# Tuning a minibinder against a Cellvibrio japonicus CBM2 domain

The target is the CBM2 carbohydrate-binding domain of alpha-L-arabinofuranosidase C from Cellvibrio japonicus, and its partner is a 94-residue minibinder. All structures and binding effects here are computed, so experiments could tell a different story.

Target sequence: ACTYTIDSEWSTGFTANITLKNDTGAAINNWNVNWQYSSNRMTSGWNANFSGTNPYNATNMSWNGSIAPGQSISFGLQGEKNGSTAERPTVTGAACNSA

Starting binder: GYYDMTLTAKEIEEMKKAIANGNVSIEKSRDYTILTWKGKRAEFPAKEPEVIIPVSDDHRVKVLFREKFGIVMLLDKNLKQVAPAAPVPYRYIN

Predicted structure:
């Protein structure tokens, strides 16, 4: 399961945390996830390799690519509201699927 | 600003662990923000949204400054993150 949580928010921007929980009985290796905003824009991130310009993509680092059954990893980002509210997009990818 | 944050290879490995656990210090005043770790320090103007400083030939430290915390990252010379990062709340000073 993948969760998008807003950690902090100010008039023009926000920080968010994406958590990938392995709800399956098998290890997940080398995860790859995506999300898309209606209006918000990502400006920076940490603990993942980021790419894309909406939709955005994140792939694992060398230290957080393996998620044992029942375990989680998370990574963070900062973005701009771009005249809207701070969004909570759905995060997609194979690692987000439930068993 | 001022900085004395040159690190040996052993200190780089130690800093990876410290950064991952949020065991570095960021002090913030109206005019300056100061990163401190094991007696080493780097001072930045308070309003910089981010900074990157060299800590060795092969490594850099990047700080993303947020309203109430900084994200401290250790990077290789190609600016790729090489260790986990965690938020570091500011300690406010006069």
């Amino acid at each position: 399961a993948c969760t998008y949580t807003i950690d902090s928010e100010w008039s023009t921007g926000f920080t968010a945390n994406i958590t990938l929980k392995n709800d399956t009985g098998a290890a997940i290796n080398n995860w790859n996830v995506n999300w898309q905003y209606s209006s918000n824009r990502m400006t920076s991130g940490w603990n993942a390799n980021f790419s894309g310009t909406n939709p955005y993509n994140a792939t694992n680092m060398s230290w957080n690519g393996s998620i044992a059954p029942g375990q989680s990893i998370s990574f963070g980002l900062q973005g701009e509201k771009n005249g809207s509210t701070a969004e909570r997009p759905t995060v997609t990818g194979a690692a987000c699927n439930s068993a | 600003g001022y900085y004395d944050m040159t690190l040996t290879a052993k200190e780089i490995e130690e800093m990876k662990k410290a950064i991952a656990n949020g065991n570095v210090s960021i002090e913030k005043s109206r005019d300056y923000t100061i990163l401190t770790w094991k007696g080493k320090r780097a001072e930045f103007p308070a309003k910089e949204p981010e900074v990157i400083i060299p800590v060795s030939d092969d490594h850099r430290v990047k700080v993303l400054f947020r309203e109430k915390f900084g994200i401290v990252m250790l990077l290789d010379k190609n600016l790729k993150q090489v260790a986990p990062a965690a938020p570091v709340p500011y300690r406010y000073i006069n």

The starting design sits against the target's tryptophans W46 and W63. Binder residues L64 and I71, each on a strand, rest on W46, while loop residues Q81 and P84 lie against W63. The binder's Q81 and the backbone of its A85 hydrogen-bond to target N47, and its R66 reaches target S44 and Q78.

Each mutant is built on the best design so far, the current lead, and compared with it.

## Q81H

Histidine replaces the binder's Q81, which leans on target W63 and hydrogen-bonds to both the backbone and side chain of N47. In the Q81H variant, the binder's predicted hold on the target is weaker, so glutamine stays. The mutant cannot be placed reliably, but a rigid ring may struggle to reproduce the amide's hydrogen bonds.

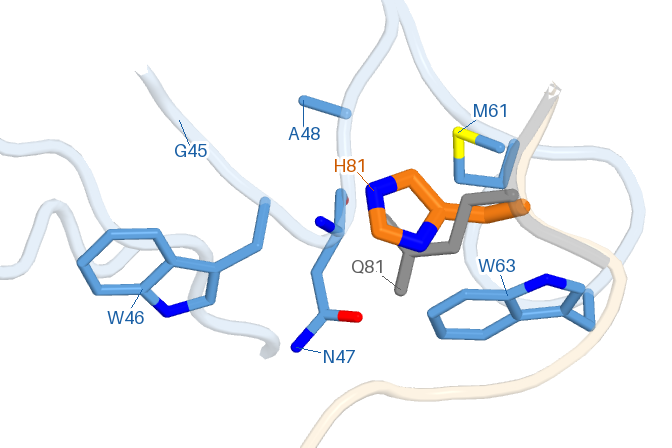
Q81H, with the old side chain in gray, the new one in orange, and target residues including N47 and W63 in blue. These views use one predicted model apiece and draw its polar contacts as dashes; the text follows the consensus of the predictions, so the two can differ.

## M73A

The binder's strand residue M73, which only grazes target G45 and W46, is trimmed to alanine. According to the prediction, M73A makes the binder worse at holding the target. No dependable bound structure emerges. Methionine may support neighbouring side chains, since its own light contact hardly explains the loss.

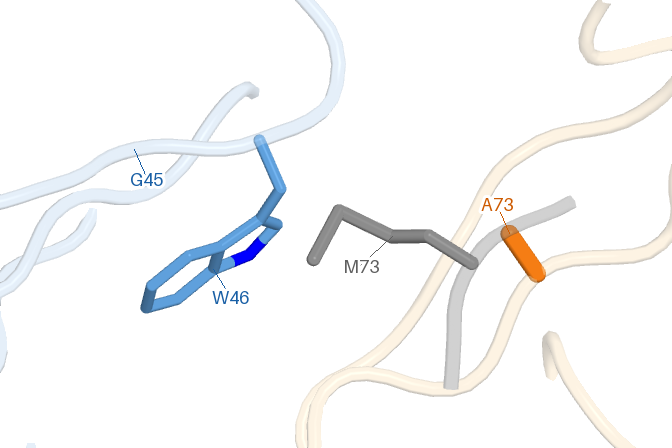
M73A beside target G45 and W46.

## R66K

Binder R66 hydrogen-bonds from its loop to target S44 and Q78, and also rests against Q78. With lysine in its place, the interface is expected to become neither stronger nor weaker, and the lead stands. Lysine's contacts are uncertain, but the tie suggests that arginine offers nothing special here.

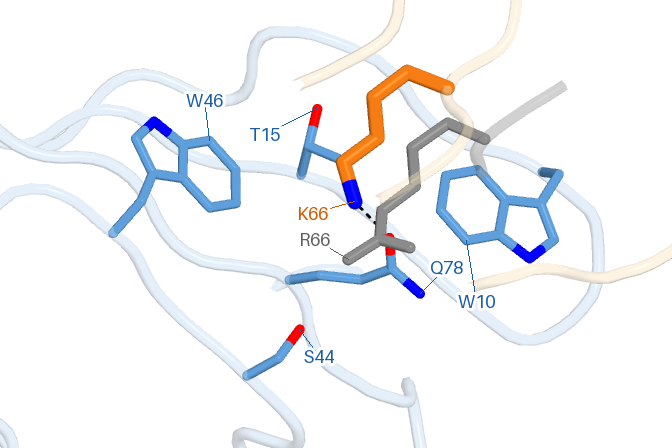
R66K with target W10, T15, S44, W46 and Q78.

## V82L

Leucine lengthens the binder's V82, a loop residue that brushes target W63. The modelled hold on the target is unchanged, and valine stays. Leucine also only skims W63, and a new hydrogen bond from binder E50 to target S44 brings no evident benefit.

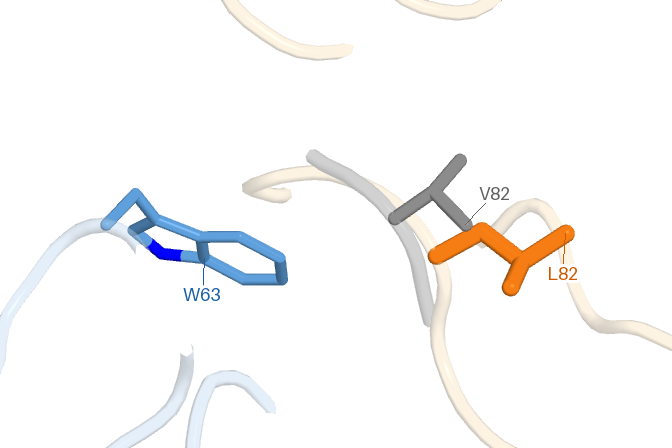
V82L next to target W63.

## R66F

Phenylalanine replaces binder R66, the hydrogen-bonding partner of target S44 and Q78. The prediction is that R66F makes the binder far better at holding the target, and this mutant becomes the current lead.

The ring nestles against target W10, T15, W46 and Q78. A patch with tryptophans in it probably suits an aromatic group much better than a flexible, charged one. Phenylalanine can cover nonpolar surface without the cost of pulling a charge out of water, which apparently outweighs the lost hydrogen bonds.

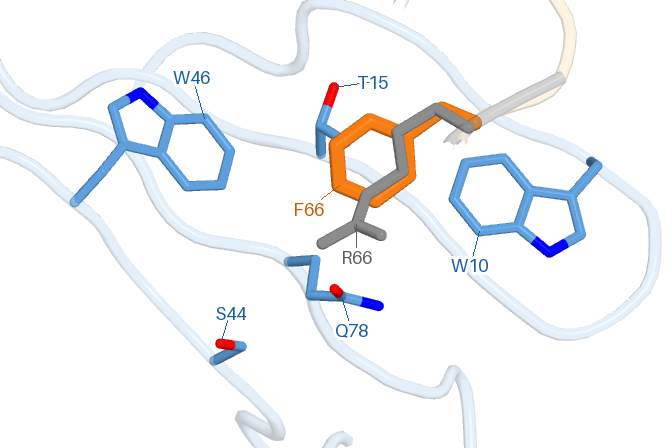
R66F among target W10, T15, S44, W46 and Q78.

## Q81D

Aspartate takes the place of binder Q81, which hydrogen-bonds to target N47 and touches W63. Under Q81D, the interface is predicted to become far weaker, so the lead keeps glutamine. The bound arrangement is unresolved. Aspartate is shorter, charged and unable to donate a side-chain hydrogen bond, any of which could spoil the pairing with N47.

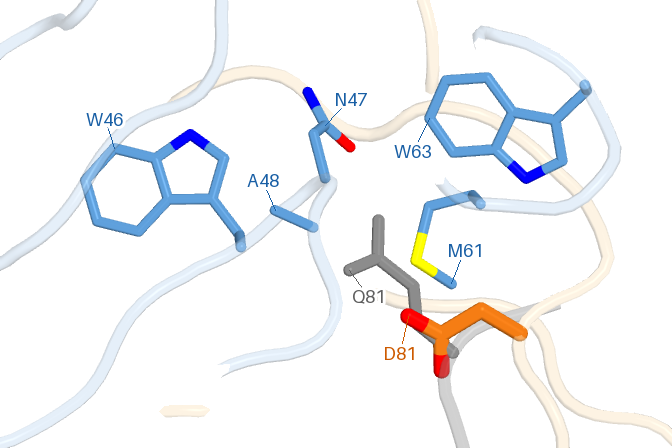
Q81D near target W46, N47, M61 and W63.

## P84Q

The binder's P84, a loop residue resting on target W63, becomes glutamine. In this variant, the computed hold is slightly stronger, and P84Q joins R66F in the current lead. Glutamine keeps the W63 contact, adds a hydrogen bond to it and also reaches target N47. That combination of reach and polarity plausibly accounts for the small gain.

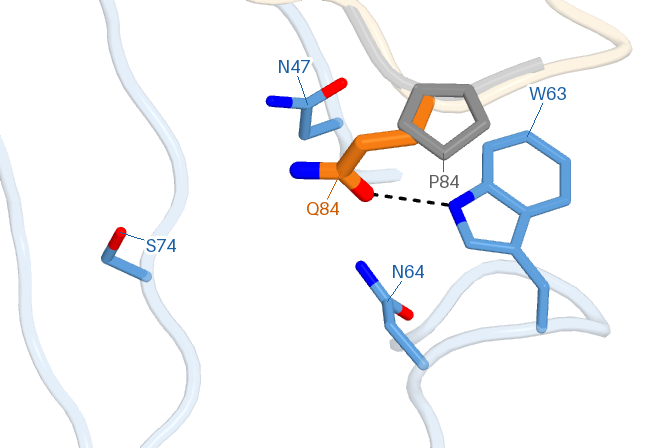
P84Q with target N47, W63, N64 and S74.

## A83I

Isoleucine adds bulk at binder A83, a loop position in faint contact with target N47 and W63. According to the prediction, A83I leaves the binder far worse at holding the target. There is no trustworthy placement to inspect, but a branched side chain may crowd the loop that presents Q81 and Q84.

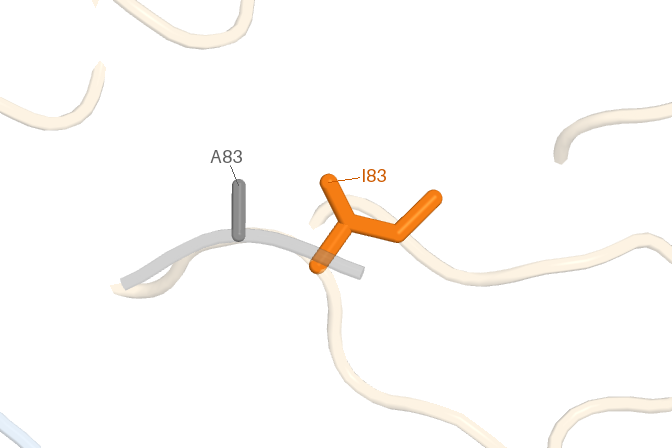
A83I, with the previous binder superimposed on the new pose and no target residue near enough to show.

## Q84S

Serine shortens binder Q84, which lies against target N47 and W63 and hydrogen-bonds to the latter. The interface is expected to weaken under Q84S. Serine still touches W63 but loses the hydrogen bond and the N47 contact, probably because it cannot reach as far.

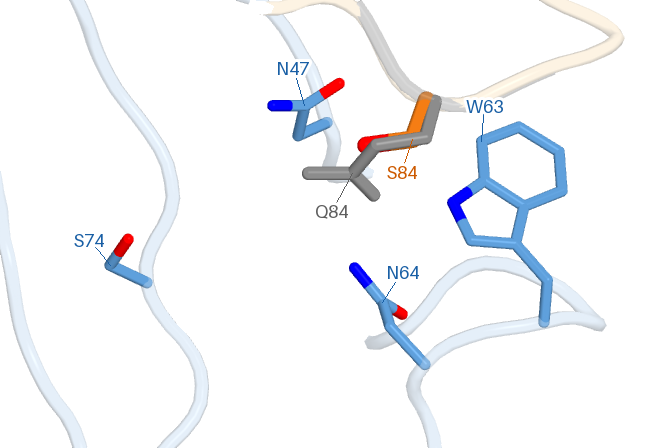
Q84S near target N47 and W63.

## Q84L

Leucine puts a similarly sized hydrocarbon where binder Q84 meets target N47 and hydrogen-bonds to W63. In the Q84L variant, the predicted hold is far weaker.

Leucine touches both residues but cannot form the hydrogen bond. Elsewhere, binder F66 loses target W10, while binder K80 meets target M61 and the backbone of binder V82 hydrogen-bonds to W63. The binder seems to settle differently, which may add to the cost of losing the amide.

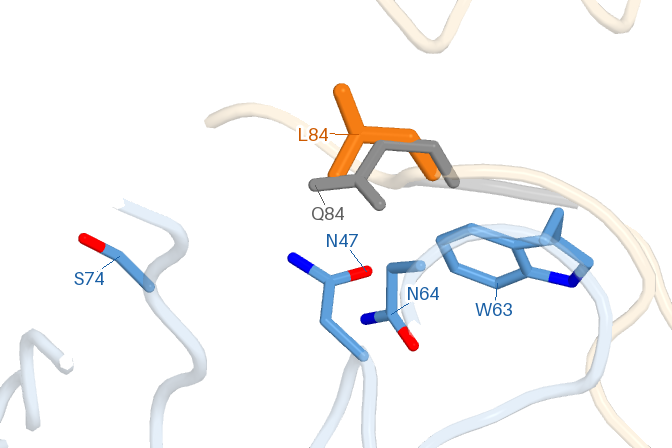
Q84L alongside target N47 and W63.

## V82I

Binder V82, in glancing contact with target W63, becomes isoleucine. The prediction makes this mutant no better or worse at holding the target, so valine remains. Isoleucine hardly engages W63 either, and binder Q81 shifts its packing from target W63 to M61. Position 82 looks peripheral enough to tolerate similar side chains.

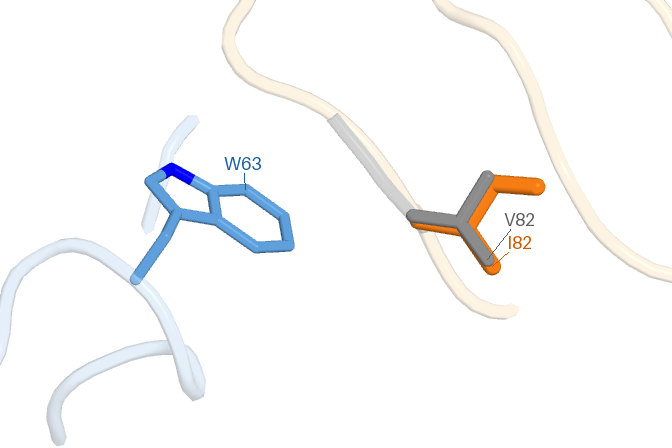
V82I beside target W63.

## K80E

Glutamate reverses the charge of binder K80, a loop residue that hydrogen-bonds to target N49 in the current lead. Under K80E, the modelled interface becomes weaker. Glutamate finds no lasting partner, and binder Q84 slips away from target N47. Either the lost contacts or the negative charge could be responsible, and this mutant alone cannot separate them.

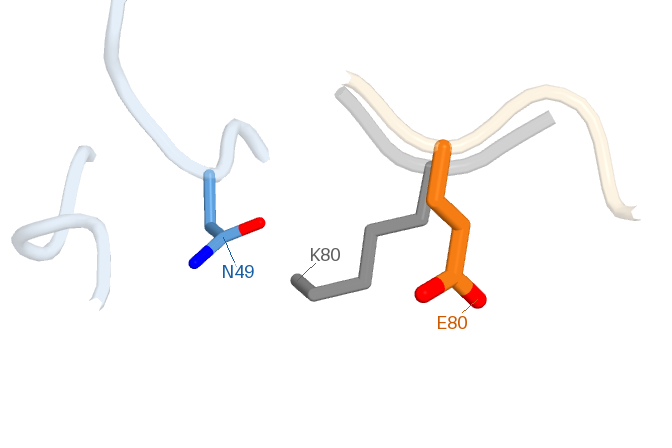
K80E with target N49.

## M15L

Leucine replaces M15, a binder helix residue with no consistent target contact. The binder's predicted hold is unchanged, and the mutation is not kept. Leucine likewise stays clear of the target. Binder Q84 loses target N47 here too, suggesting that this loss alone does not explain K80E.

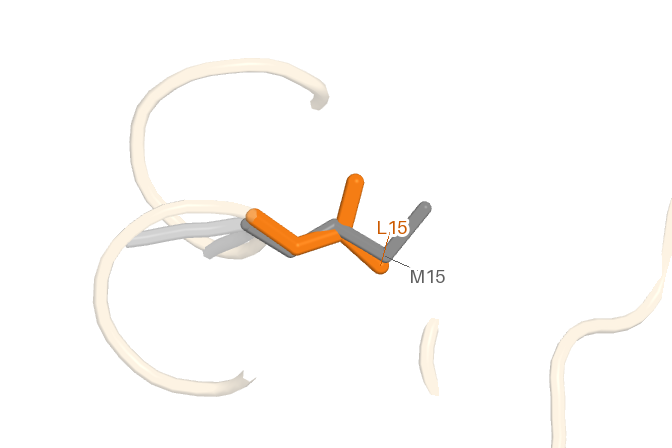
M15L, with no target residue close enough to draw.

## Q84D

Binder Q84, which contacts target N47 and W63, becomes the shorter, acidic aspartate. According to the prediction, Q84D probably makes the binder worse at holding the target, so glutamine stays.

Aspartate retains both contacts and a hydrogen bond to W63, while binder Q81 moves from target W63 to W46. The contacts offer no clear explanation, though partly burying a charge could be costly.

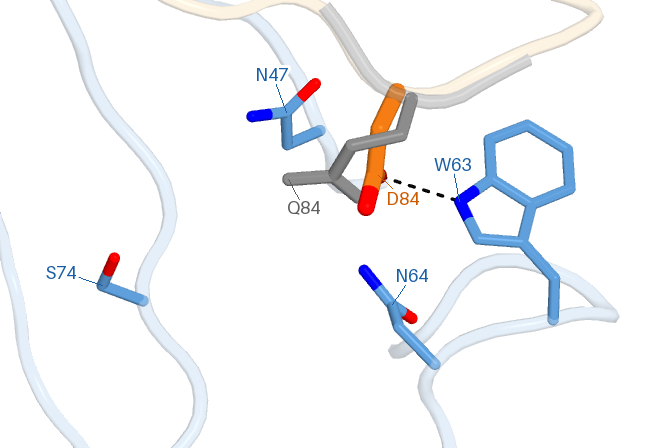
Q84D among target N47, W63, N64 and S74.

## F69N

Asparagine replaces the binder's F69, a strand residue that lightly touches target S8 and T15. Under F69N, the interface is expected to become far weaker. The mutant's position on the target is uncertain. Such light contacts do not account for so large a loss, so the ring may help shape the binder around F66 and I71.

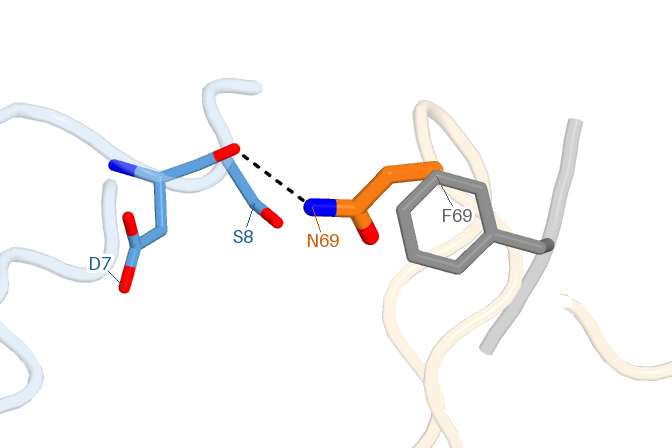
F69N near target D7 and S8, with the previous binder overlaid on the new pose.

## Q81L

Leucine removes the amide through which binder Q81 hydrogen-bonds to target N47. In this variant, the computed hold is far weaker, and no convincing bound arrangement appears. With histidine and aspartate also falling short, the likely requirement is glutamine's length together with its ability to both donate and accept hydrogen bonds.

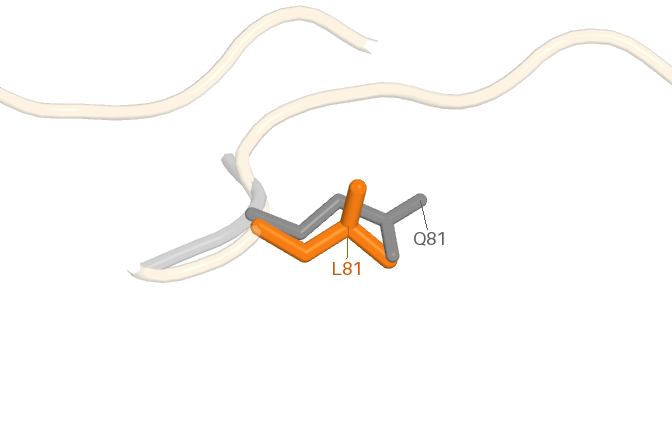
Q81L, with the previous binder laid over the new pose and no target residue within drawing range.

## Q84W

Tryptophan brings a large ring to the spot where binder Q84 touches target N47 and hydrogen-bonds to W63. Q84W is predicted to make the binder far worse at holding the target.

The ring keeps N47 but loses W63. As with leucine, binder F66 leaves target W10 and binder K80 meets target M61, hinting that bulky hydrophobic residues here shift the wider interface.

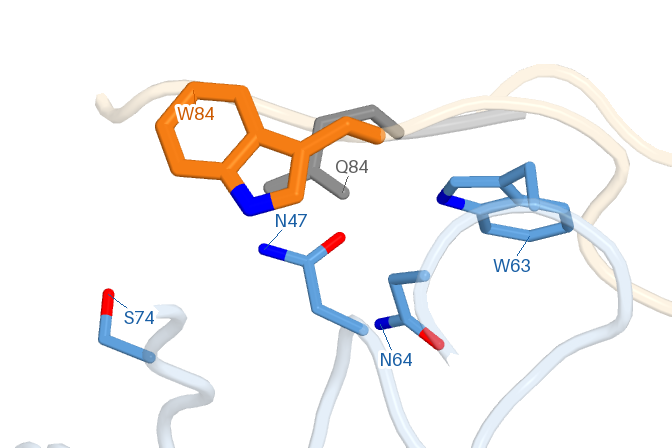
Q84W with target N47 and W63 nearby.

## K80N

Neutral asparagine replaces binder K80, the hydrogen-bonding partner of target N49. Under K80N, the modelled interface becomes neither stronger nor weaker, and lysine stays. Asparagine makes no persistent contact, while binder Q81 picks up target M61. The N49 bond therefore looks dispensable, which points to negative charge as the likelier problem with K80E.

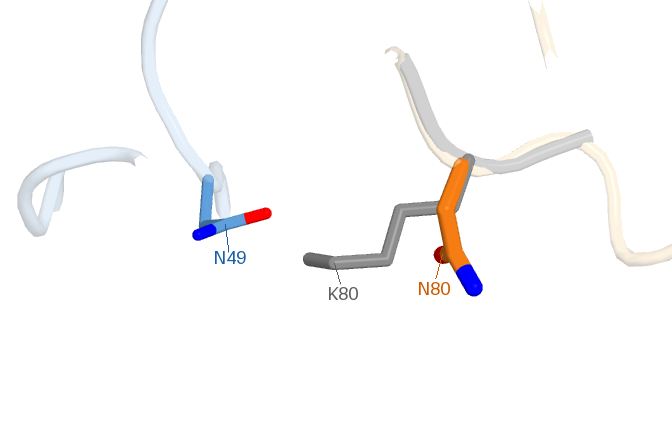
K80N beside target N49.

## P87K

Lysine replaces P87, a binder strand residue without a stable partner on the target. In the P87K variant, the predicted hold is slightly stronger, making it the current lead. Lysine forms a salt bridge with target D7, and binder F69 settles against target S8. The charge pair probably helps, though the firmer packing may contribute too.

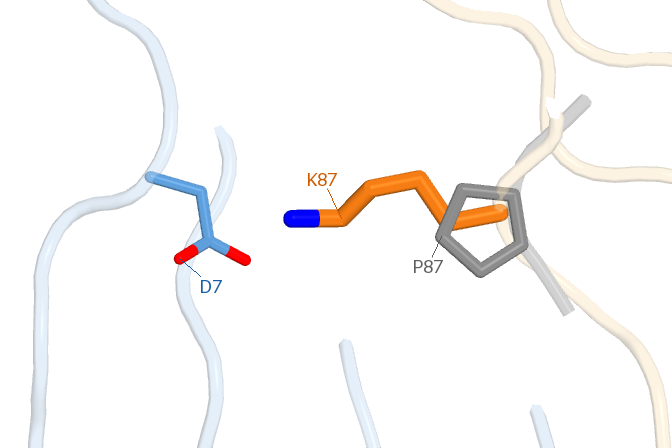
P87K with target D7.

## R66F, P84Q and P87K together

The best design of the series carries R66F, P84Q and P87K. It is predicted to hold the target far better than the starting binder, and its interface is modelled with confidence. R66F supplies the large step, and the other mutations each add a little.

Final binder: GYYDMTLTAKEIEEMKKAIANGNVSIEKSRDYTILTWKGKRAEFPAKEPEVIIPVSDDHRVKVLFFEKFGIVMLLDKNLKQVAQAAKVPYRYIN

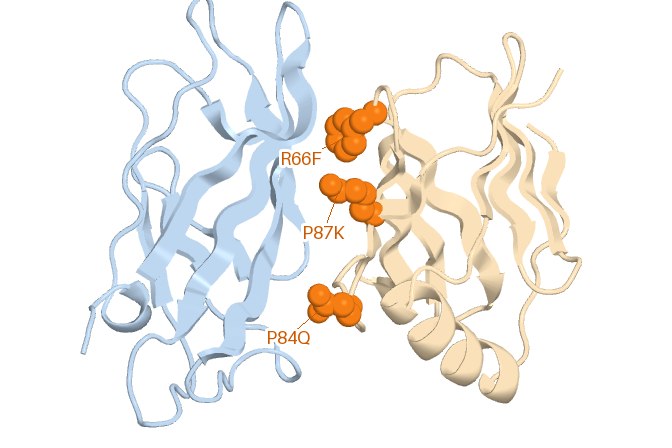
The final complex, with the target in pale blue, the binder in pale orange and side chains that differ from the start as orange spheres.

## What this target wants from a binder

The predictions favor hydrophobic cover for the target's W10 and W46. An aromatic ring at binder position 66 contacts both and does much better than a positive charge, while L64 and I71 also rest on W46. Binder F69 and M73 are worth keeping despite their modest direct contacts.

Around target N47 and W63, the preference is for neutral amides. Glutamine at binder position 81 beats every replacement tried, and the A85 backbone adds a hydrogen bond to N47. Glutamine also does best at 84, narrowly ahead of proline. At 87, a lysine that can reach target D7 offers a small predicted bonus.

The binder changes to avoid are replacing Q81, adding bulk at A83, shrinking F69 or M73, and putting leucine, tryptophan or a short serine at 84. Negative charge is disfavored at 80 and probably at 84. By contrast, leucine at 15, asparagine at 80, and leucine or isoleucine at 82 leave predicted binding about where it is.